The starting design was an 81-residue helical minibinder, modelled with its third and fourth helices lying against subunit epsilon of the acetyl-CoA decarbonylase/synthase complex from Methanocaldococcus jannaschii. All structures and outcomes here were computed, and none has experimental support.

Target: MDERFIAYIPTAGSNVAHAEITSPTLVKMMIRRAKKPILILGENLEENEKELISKLIEKFNLKTIKTPEEMNLMAIMKYLASSDYDLALFTGITYYYLAQAATHLKQFSNVVTISIDKYYQPNTLYSFPNLSKEEYLDYLRKLLEG

Starting binder: SRLFSPRALALMQRIIDLARGKGEDPELQRLADQLEEILESRRLTRKSRARANAIAADIIEEYGDSIEDLVFEFMDAVDGQ

Here is the predicted structure of the unmutated complex.
Amino acid sequence: MDERFIAYIPTAGSNVAHAEITSPTLVKMMIRRAKKPILILGENLEENEKELISKLIEKFNLKTIKTPEEMNLMAIMKYLASSDYDLALFTGITYYYLAQAATHLKQFSNVVTISIDKYYQPNTLYSFPNLSKEEYLDYLRKLLEG
Amino acid sequence: SRLFSPRALALMQRIIDLARGKGEDPELQRLADQLEEILESRRLTRKSRARANAIAADIIEEYGDSIEDLVFEFMDAVDGQ
């Protein structure tokens, strides 16, 4: 049984687009293919999650912007839309803030957007499915494999 | 372009053919069916590209890493459009 499932059903009159459910395999492939990938890192992560994200940043030599500490999220979206970054990863960001911000970036750019959080984000192009805390750690460990 | 290029379609067909060659795996056959729907539509949109990429990555997981380079080729072909 495929444990990845669509956890979000669009409501009438709202955003009708859904992020494609993705996996660590595709995320690693997209990072390796990207000419200029970037990680947008929020504050809503537990310490063990932060440790794995730090290893991911090191493994892939990812440029990172911390939000809101370094730049607020909408400012980041405007920056990315006029930049030459071609892939933006998101994690640790409050669901409502990311939904609005990702919609803006999708509307005004061709940046490929991927949510690598434990909560499904329908407004990025790709997203992990809803994951328990333990499943999320397993996904992050799988990103570090290979 | 509003259509997948002939090269992208050919690569997609090769991925489908390899998946179908392992006919004993029902999940792999389901994934091949889904990718074939995209191939038959031929329409390149942000959505169909994302869906094709997700399906192709799932095929790697079921089929094995030996087709990973073929999937990269497909993604590069679409990116070049």
């Amino acid at each position: 049984m495929d444990e990845r499932f669509i956890a979000y059903i669009p409501t009438a009159g709202s955003n009708v687009a859904h992020a494609e459910i993705t996996s660590p395999t595709l995320v690693k492939m997209m990072i390796r293919r990207a000419k200029k990938p970037i990680l947008i890192l929020g504050e809503n992560l537990e310490e063990n999650e932060k440790e794995l994200i730090s290893k991911l940043i090191e493994k892939f030599n990812l440029k990172t912007i911390k939000t809101p500490e370094e730049m607020n999220l909408m400012a980041i979206m405007k920056y990315l839309a006029s930049s030459d970054y071609d892939l933006a990863l998101f994690t640790g960001i409050t669901y409502y803030y990311l939904a609005q911000a990702a919609t803006h970036l999708k509307q005004f750019s061709n940046v490929v957007t991927i949510s690598i959080d434990k909560y499904y984000q329908p407004n990025t192009l790709y997203s992990f499915p809803n994951l328990s805390k333990e499943e999320y750690l397993d996904y992050l460990r799988k990103l570090l494999e290979g | 372009s509003r259509l997948f290029s002939p090269r992208a379609l050919a690569l997609m067909q090769r991925i489908i053919d390899l998946a179908r060659g392992k006919g004993e795996d029902p999940e792999l056959q389901r994934l091949a069916d889904q990718l074939e729907e995209i191939l038959e539509s031929r329409r390149l949109t942000r959505k169909s590209r994302a869906r094709a990429n997700a399906i192709a990555a799932d095929i790697i997981e079921e089929y094995g890493d030996s087709i990973e380079d073929l999937v990269f080729e497909f993604m590069d072909a679409v990116d070049g459009q």

On the binder, helix 3 ran from target Lys106 and Ser109, past Glu20, Leu125 and Tyr126, to Thr25 and Leu26. Helix 4 covered target Met29, and binder Asp76 and Asp79 formed salt bridges with target Arg33. Below, substitutions are always in the binder, and the residues they touch are the target's. The template means the best design so far.

The first design changed lysine 47 to glutamate and alanine 50 to tryptophan. The lysine had grazed His18, while the alanine sat against Glu20, Leu125 and Tyr126. It ranked far lower, and the model could not place the binder reliably. Crowding by the indole or repulsion from Glu20 may have been responsible.

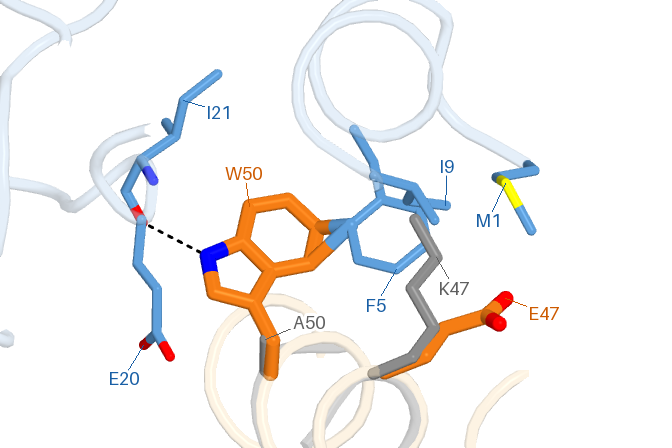
Alanine 50 to tryptophan and lysine 47 to glutamate near target Phe5, Ile9 and Glu20, with the old binder overlaid on the new pose (old side chains gray, new orange, target blue). Each close-up shows one of several predicted models, with close polar atoms joined by dashes; the description keeps to bonds found in a majority of the models.

Next came arginine 46 to lysine and asparagine 53 to leucine. The arginine had hydrogen-bonded to the Lys106 and Ser109 backbones, and the asparagine to Tyr126. The modelled interface deteriorated. Both replacements made only glancing contacts, so the lost hydrogen bonds were a plausible cause.

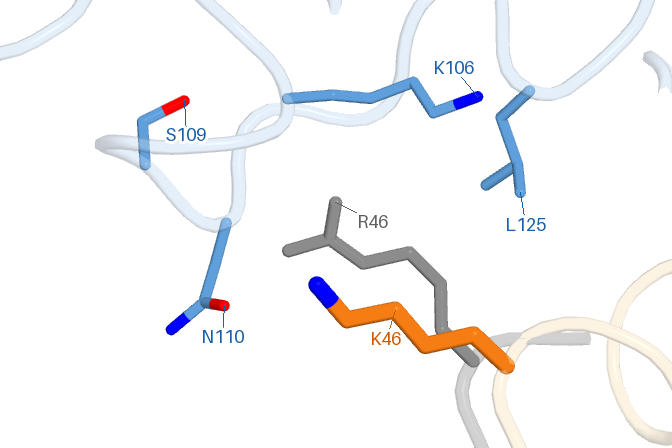
Arginine 46 to lysine beside target Lys106, Ser109, Asn110 and Leu125.

Alanine 54 to valine was paired with glutamate 73 to aspartate. The alanine had touched Glu20, and the glutamate had no steady partner. This design ranked higher and became the template. Valine reached Ile21, Thr22, Leu26 and Tyr126, while the aspartate stayed off the target. Better filling of a largely hydrophobic patch seemed likely, though neither substitution was tested alone.

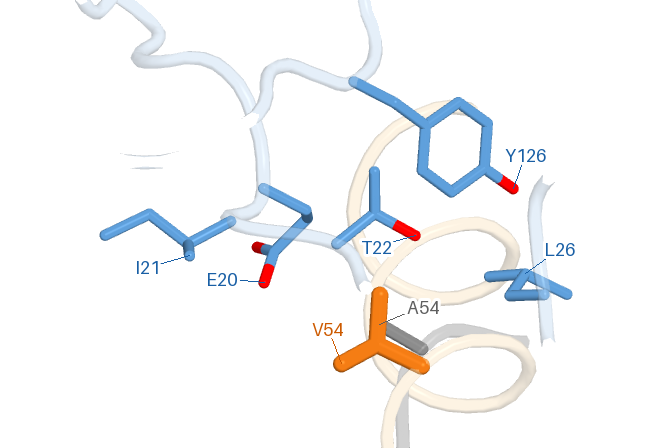
Alanine 54 to valine among target Glu20, Ile21, Thr22, Leu26 and Tyr126.

Arginine 46 to glutamine and glutamate 61 to serine followed. In this template the arginine bonded to Lys106, Ser109 and Asn110, and the glutamate to Ser23 and Thr25. The pair was predicted to be neutral and was not kept. Glutamine retained only the Leu125 contact and serine a bond to Thr25, suggesting that the other bonds were dispensable.

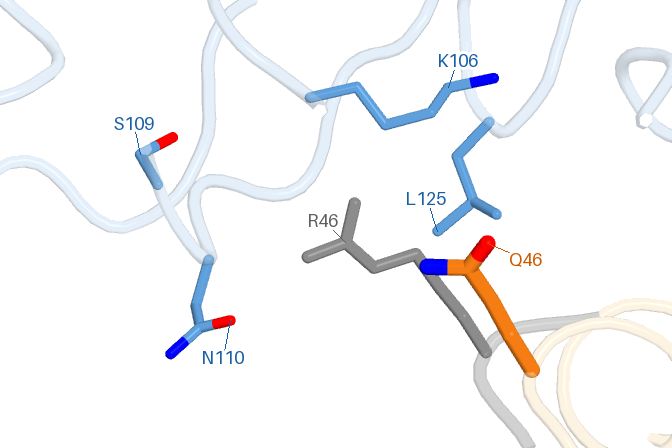
Arginine 46 to glutamine beside target Lys106, Ser109, Asn110 and Leu125.

Lysine 47 to histidine replaced a residue that now formed a salt bridge with Glu20. The ranking hardly moved, and the template stayed. Histidine hydrogen-bonded to the same glutamate, apparently an adequate substitute.

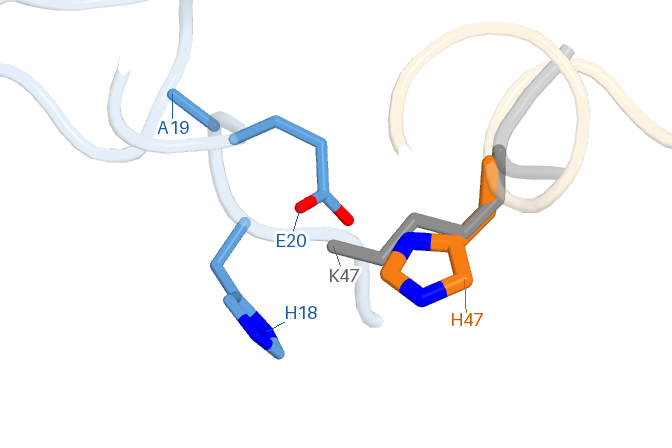
Lysine 47 to histidine near target His18, Ala19 and Glu20.

Another design combined arginine 46 to aspartate, at the contact with the Ser109 loop, and isoleucine 60 to valine, against Met29. It was predicted to be harmless but was not adopted. Valine still touched Met29, while aspartate had no steady contact, implying that position 46 contributed little.

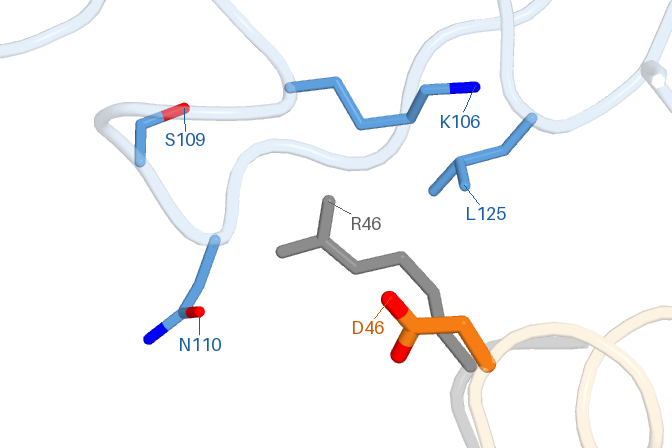
Arginine 46 to aspartate with target Lys106, Ser109, Asn110 and Leu125.

Proline 26 to lysine, away from the interface, came with alanine 50 to isoleucine, against Glu20, Leu125 and Tyr126. The design ranked level with the template, which stood. Lysine found no partner, and isoleucine kept all three contacts, so the site seemed to have some spare room.

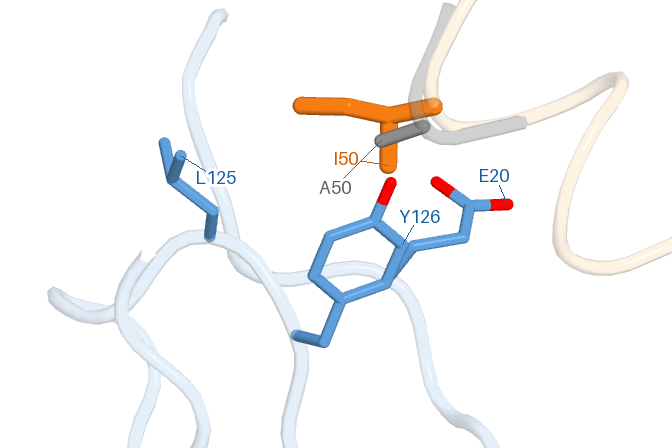
Alanine 50 to isoleucine against target Glu20, Leu125 and Tyr126.

Methionine 75 to tryptophan altered a residue that lay against Leu26 and Arg33 and made a backbone hydrogen bond with the latter. By the model, this design was far less likely to bind. Tryptophan touched Leu26, Met29 and Arg33, but the bond disappeared and binder Ile60 lost Met29. The rigid ring probably disturbed the surrounding packing.

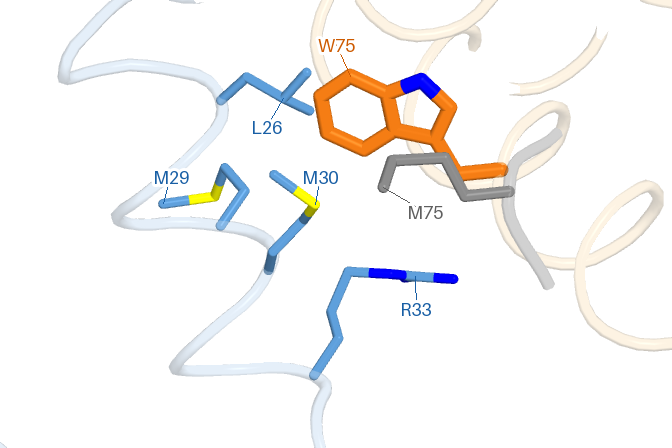
Methionine 75 to tryptophan among target Leu26, Met29, Met30 and Arg33.

Methionine 75 to leucine, at that same site, was combined with alanine 52 to leucine, which had no steady contact. The pair was predicted to be strongly deleterious. Binder Leu75 touched Met29 and Arg33 but lost Leu26 and the backbone bond, while binder Leu52 stayed off the target. Methionine's flexible, unbranched chain may have fitted best, although position 52 could have shared the blame.

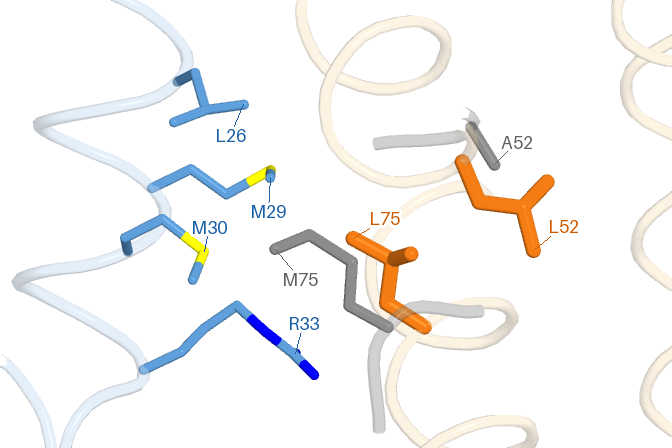
Methionine 75 to leucine and alanine 52 to leucine, with target Leu26, Met29, Met30 and Arg33.

Then came alanine 57 to methionine and phenylalanine 72 to serine. The alanine had rested on Leu26, the phenylalanine on Met29 and Arg33. The modelled interface was about as good, leaving the template in place. Methionine spanned Thr25, Leu26 and Met29, and serine bonded to Arg33. Neighboring binder residues lost their hold on Leu26 and Met29, perhaps cancelling any gain.

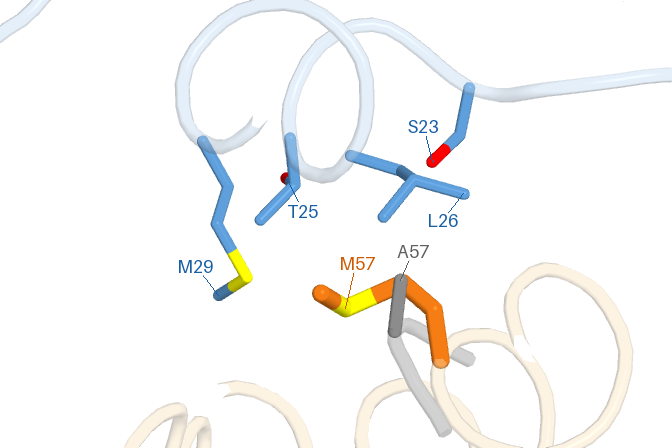
Alanine 57 to methionine near target Ser23, Thr25, Leu26 and Met29.

Valine 54 to alanine, on the Ile21 and Leu26 patch, accompanied phenylalanine 72 to aspartate, over Met29 and Arg33. The predicted effect was neutral, and the design was set aside. Alanine only brushed its patch, whereas aspartate gained a salt bridge and a backbone hydrogen bond with Arg33. The two effects may have balanced.

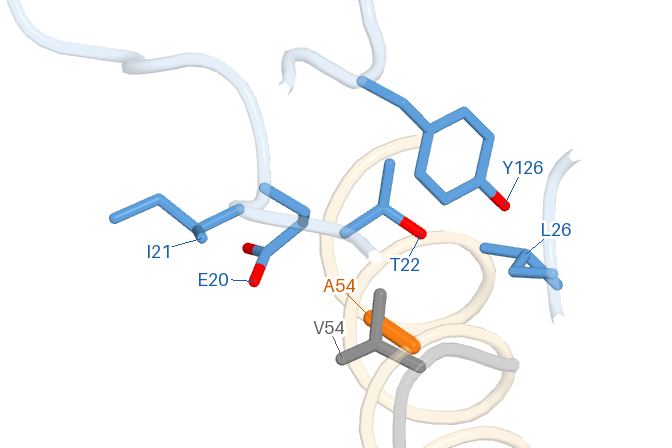
Valine 54 to alanine among target Glu20, Ile21, Thr22, Leu26 and Tyr126.

Alanine 50 to arginine and arginine 51 to tyrosine changed two residues touching Glu20, the alanine also meeting Leu125 and Tyr126. The modelled interface deteriorated sharply. The new arginine kept those contacts and bonded to the Leu125 backbone, while tyrosine reached Ile9 through Ala12. Binder Lys47 lost its salt bridge, and the larger side chains may have forced a poorer overall fit.

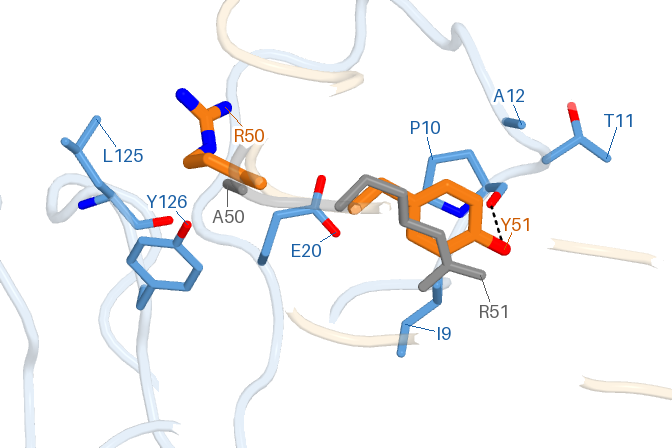
Alanine 50 to arginine and arginine 51 to tyrosine, with target Ile9 through Ala12, Glu20, Leu125 and Tyr126.

Lysine 47 to arginine was tried with phenylalanine 72 to aspartate. The lysine had paired with Glu20, and the ring had covered Met29 and Arg33. The design ranked slightly higher, and both substitutions entered the template. Arginine kept the Glu20 bridge, and aspartate again bonded to Arg33. Better charge matching was a reasonable explanation, but neither substitution was isolated.

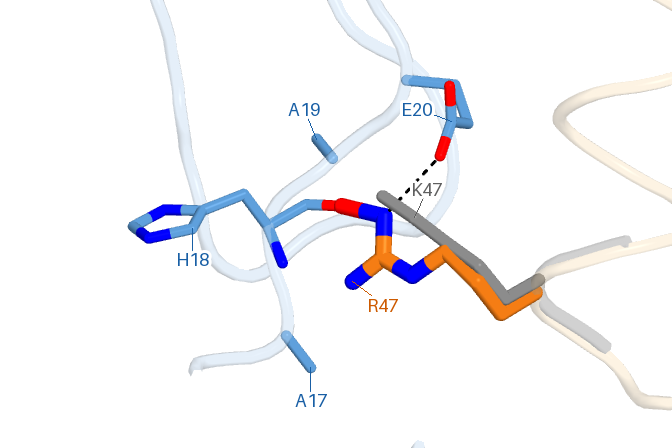
Lysine 47 to arginine beside target Ala17, His18, Ala19 and Glu20.

Arginine 49 to glutamine changed a residue that only skimmed Tyr126. It was predicted to be slightly helpful and was carried forward. Glutamine skimmed Tyr126 too, so its own contacts did not explain the gain. Elsewhere, binder Arg46 bonded to the Val111 backbone and binder Glu68 met Met29.

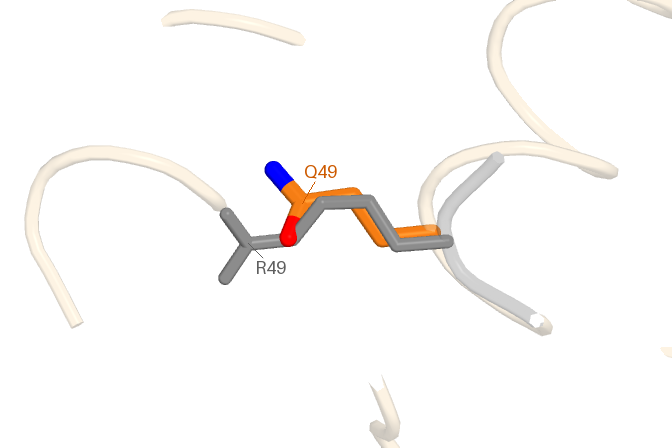
Arginine 49 to glutamine, with no target residue near enough to draw.

Arginine 47 to lysine and valine 54 to alanine revisited the Glu20 bridge and the Ile21 patch. The design was about as likely to bind, by the model, and the template held. Lysine preserved the bridge, while alanine made only faint contacts, suggesting that valine was not essential here.

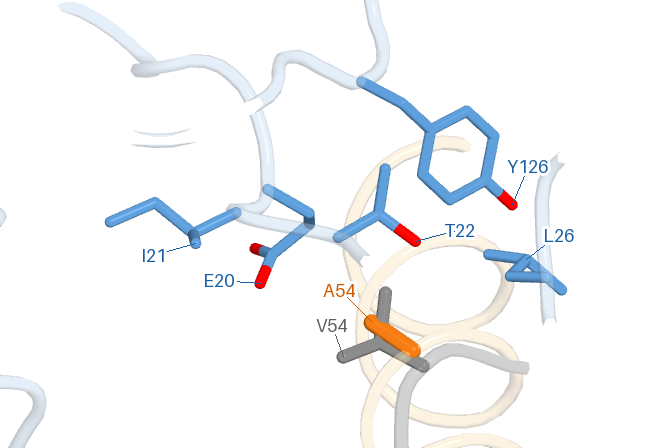
Valine 54 to alanine with target Glu20, Ile21, Thr22, Leu26 and Tyr126.

Arginine 46 to lysine and arginine 47 to lysine replaced residues bonded, respectively, to the Ser109 and Val111 backbones and to Glu20. The pair was predicted to be harmless, without displacing the template. Binder Lys46 bonded to the Lys106 backbone, and binder Lys47 to His18 and Glu20. This tolerance pointed to position 53 as the likelier problem in the second design.

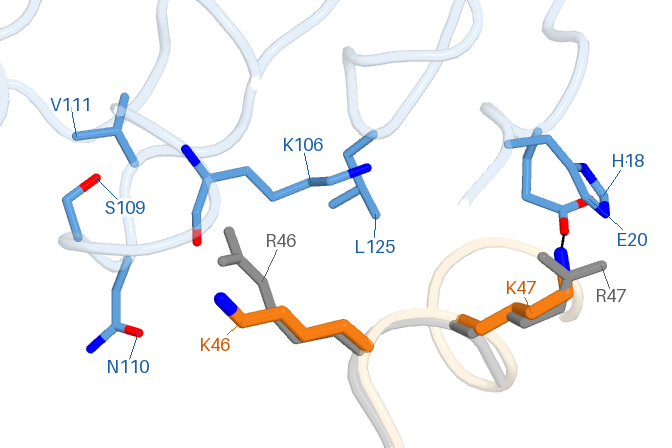
Arginines 46 and 47 to lysine near target His18, Glu20, Lys106, Ser109 and Val111.

Arginine 47 to tyrosine and glutamate 68 to phenylalanine changed the partners of Glu20 and Met29, respectively. This design ranked lower. Tyrosine lay against Ala17, Lys106 and Leu125, and phenylalanine against Thr25 and Met29. The salt bridge vanished and binder Asn53 and Val54 lost Leu26, so the rings probably gained contacts at the expense of the central fit.

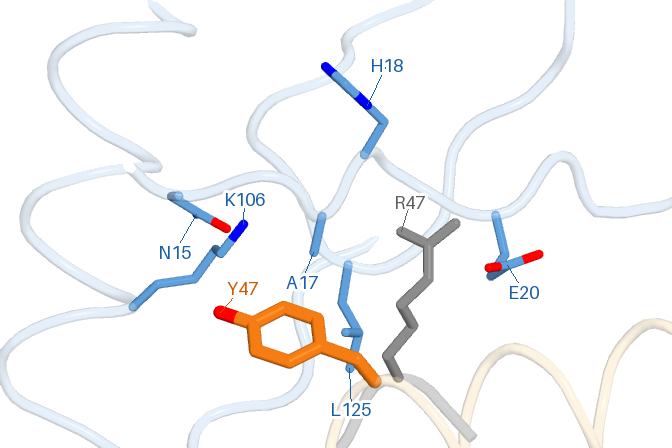
Arginine 47 to tyrosine among target Ala17, Glu20, Lys106 and Leu125.

The best design overall ranked far higher than the start. It carried lysine 47 to arginine, arginine 49 to glutamine, alanine 54 to valine, phenylalanine 72 to aspartate and glutamate 73 to aspartate.

Best binder: SRLFSPRALALMQRIIDLARGKGEDPELQRLADQLEEILESRRLTRRSQARANVIAADIIEEYGDSIEDLVDDFMDAVDGQ

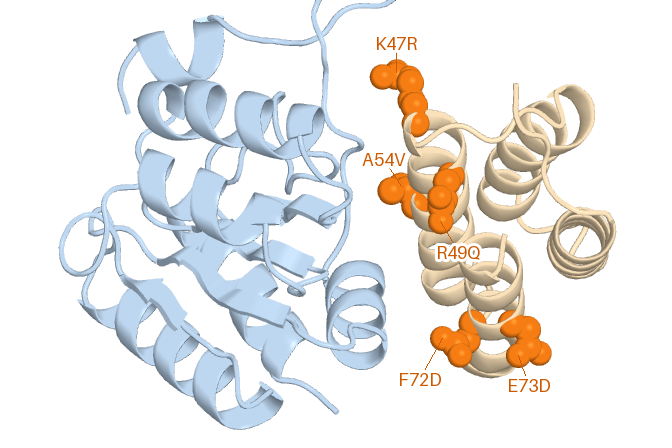
The whole final complex, with the target pale blue, the binder pale orange and the substituted side chains as orange spheres.

The predictions favored a snug center over target Leu26, Met29 and Tyr126, flanked by complementary charges. In the binder, that meant methionine at 75, probably asparagine at 53, and compact nonpolar residues at 50 and 54, with valine tentatively preferred at 54. They also favored a basic or hydrogen-bonding residue at 47 for target Glu20, and aspartates at 72, 76 and 79 around target Arg33. Binder position 46 was forgiving despite its hydrogen bonds. The model disfavored designs with tryptophan or leucine at 75, tryptophan or arginine at 50, and aromatic rings at 47, 51 or 68, although only tryptophan at 75 was tested alone.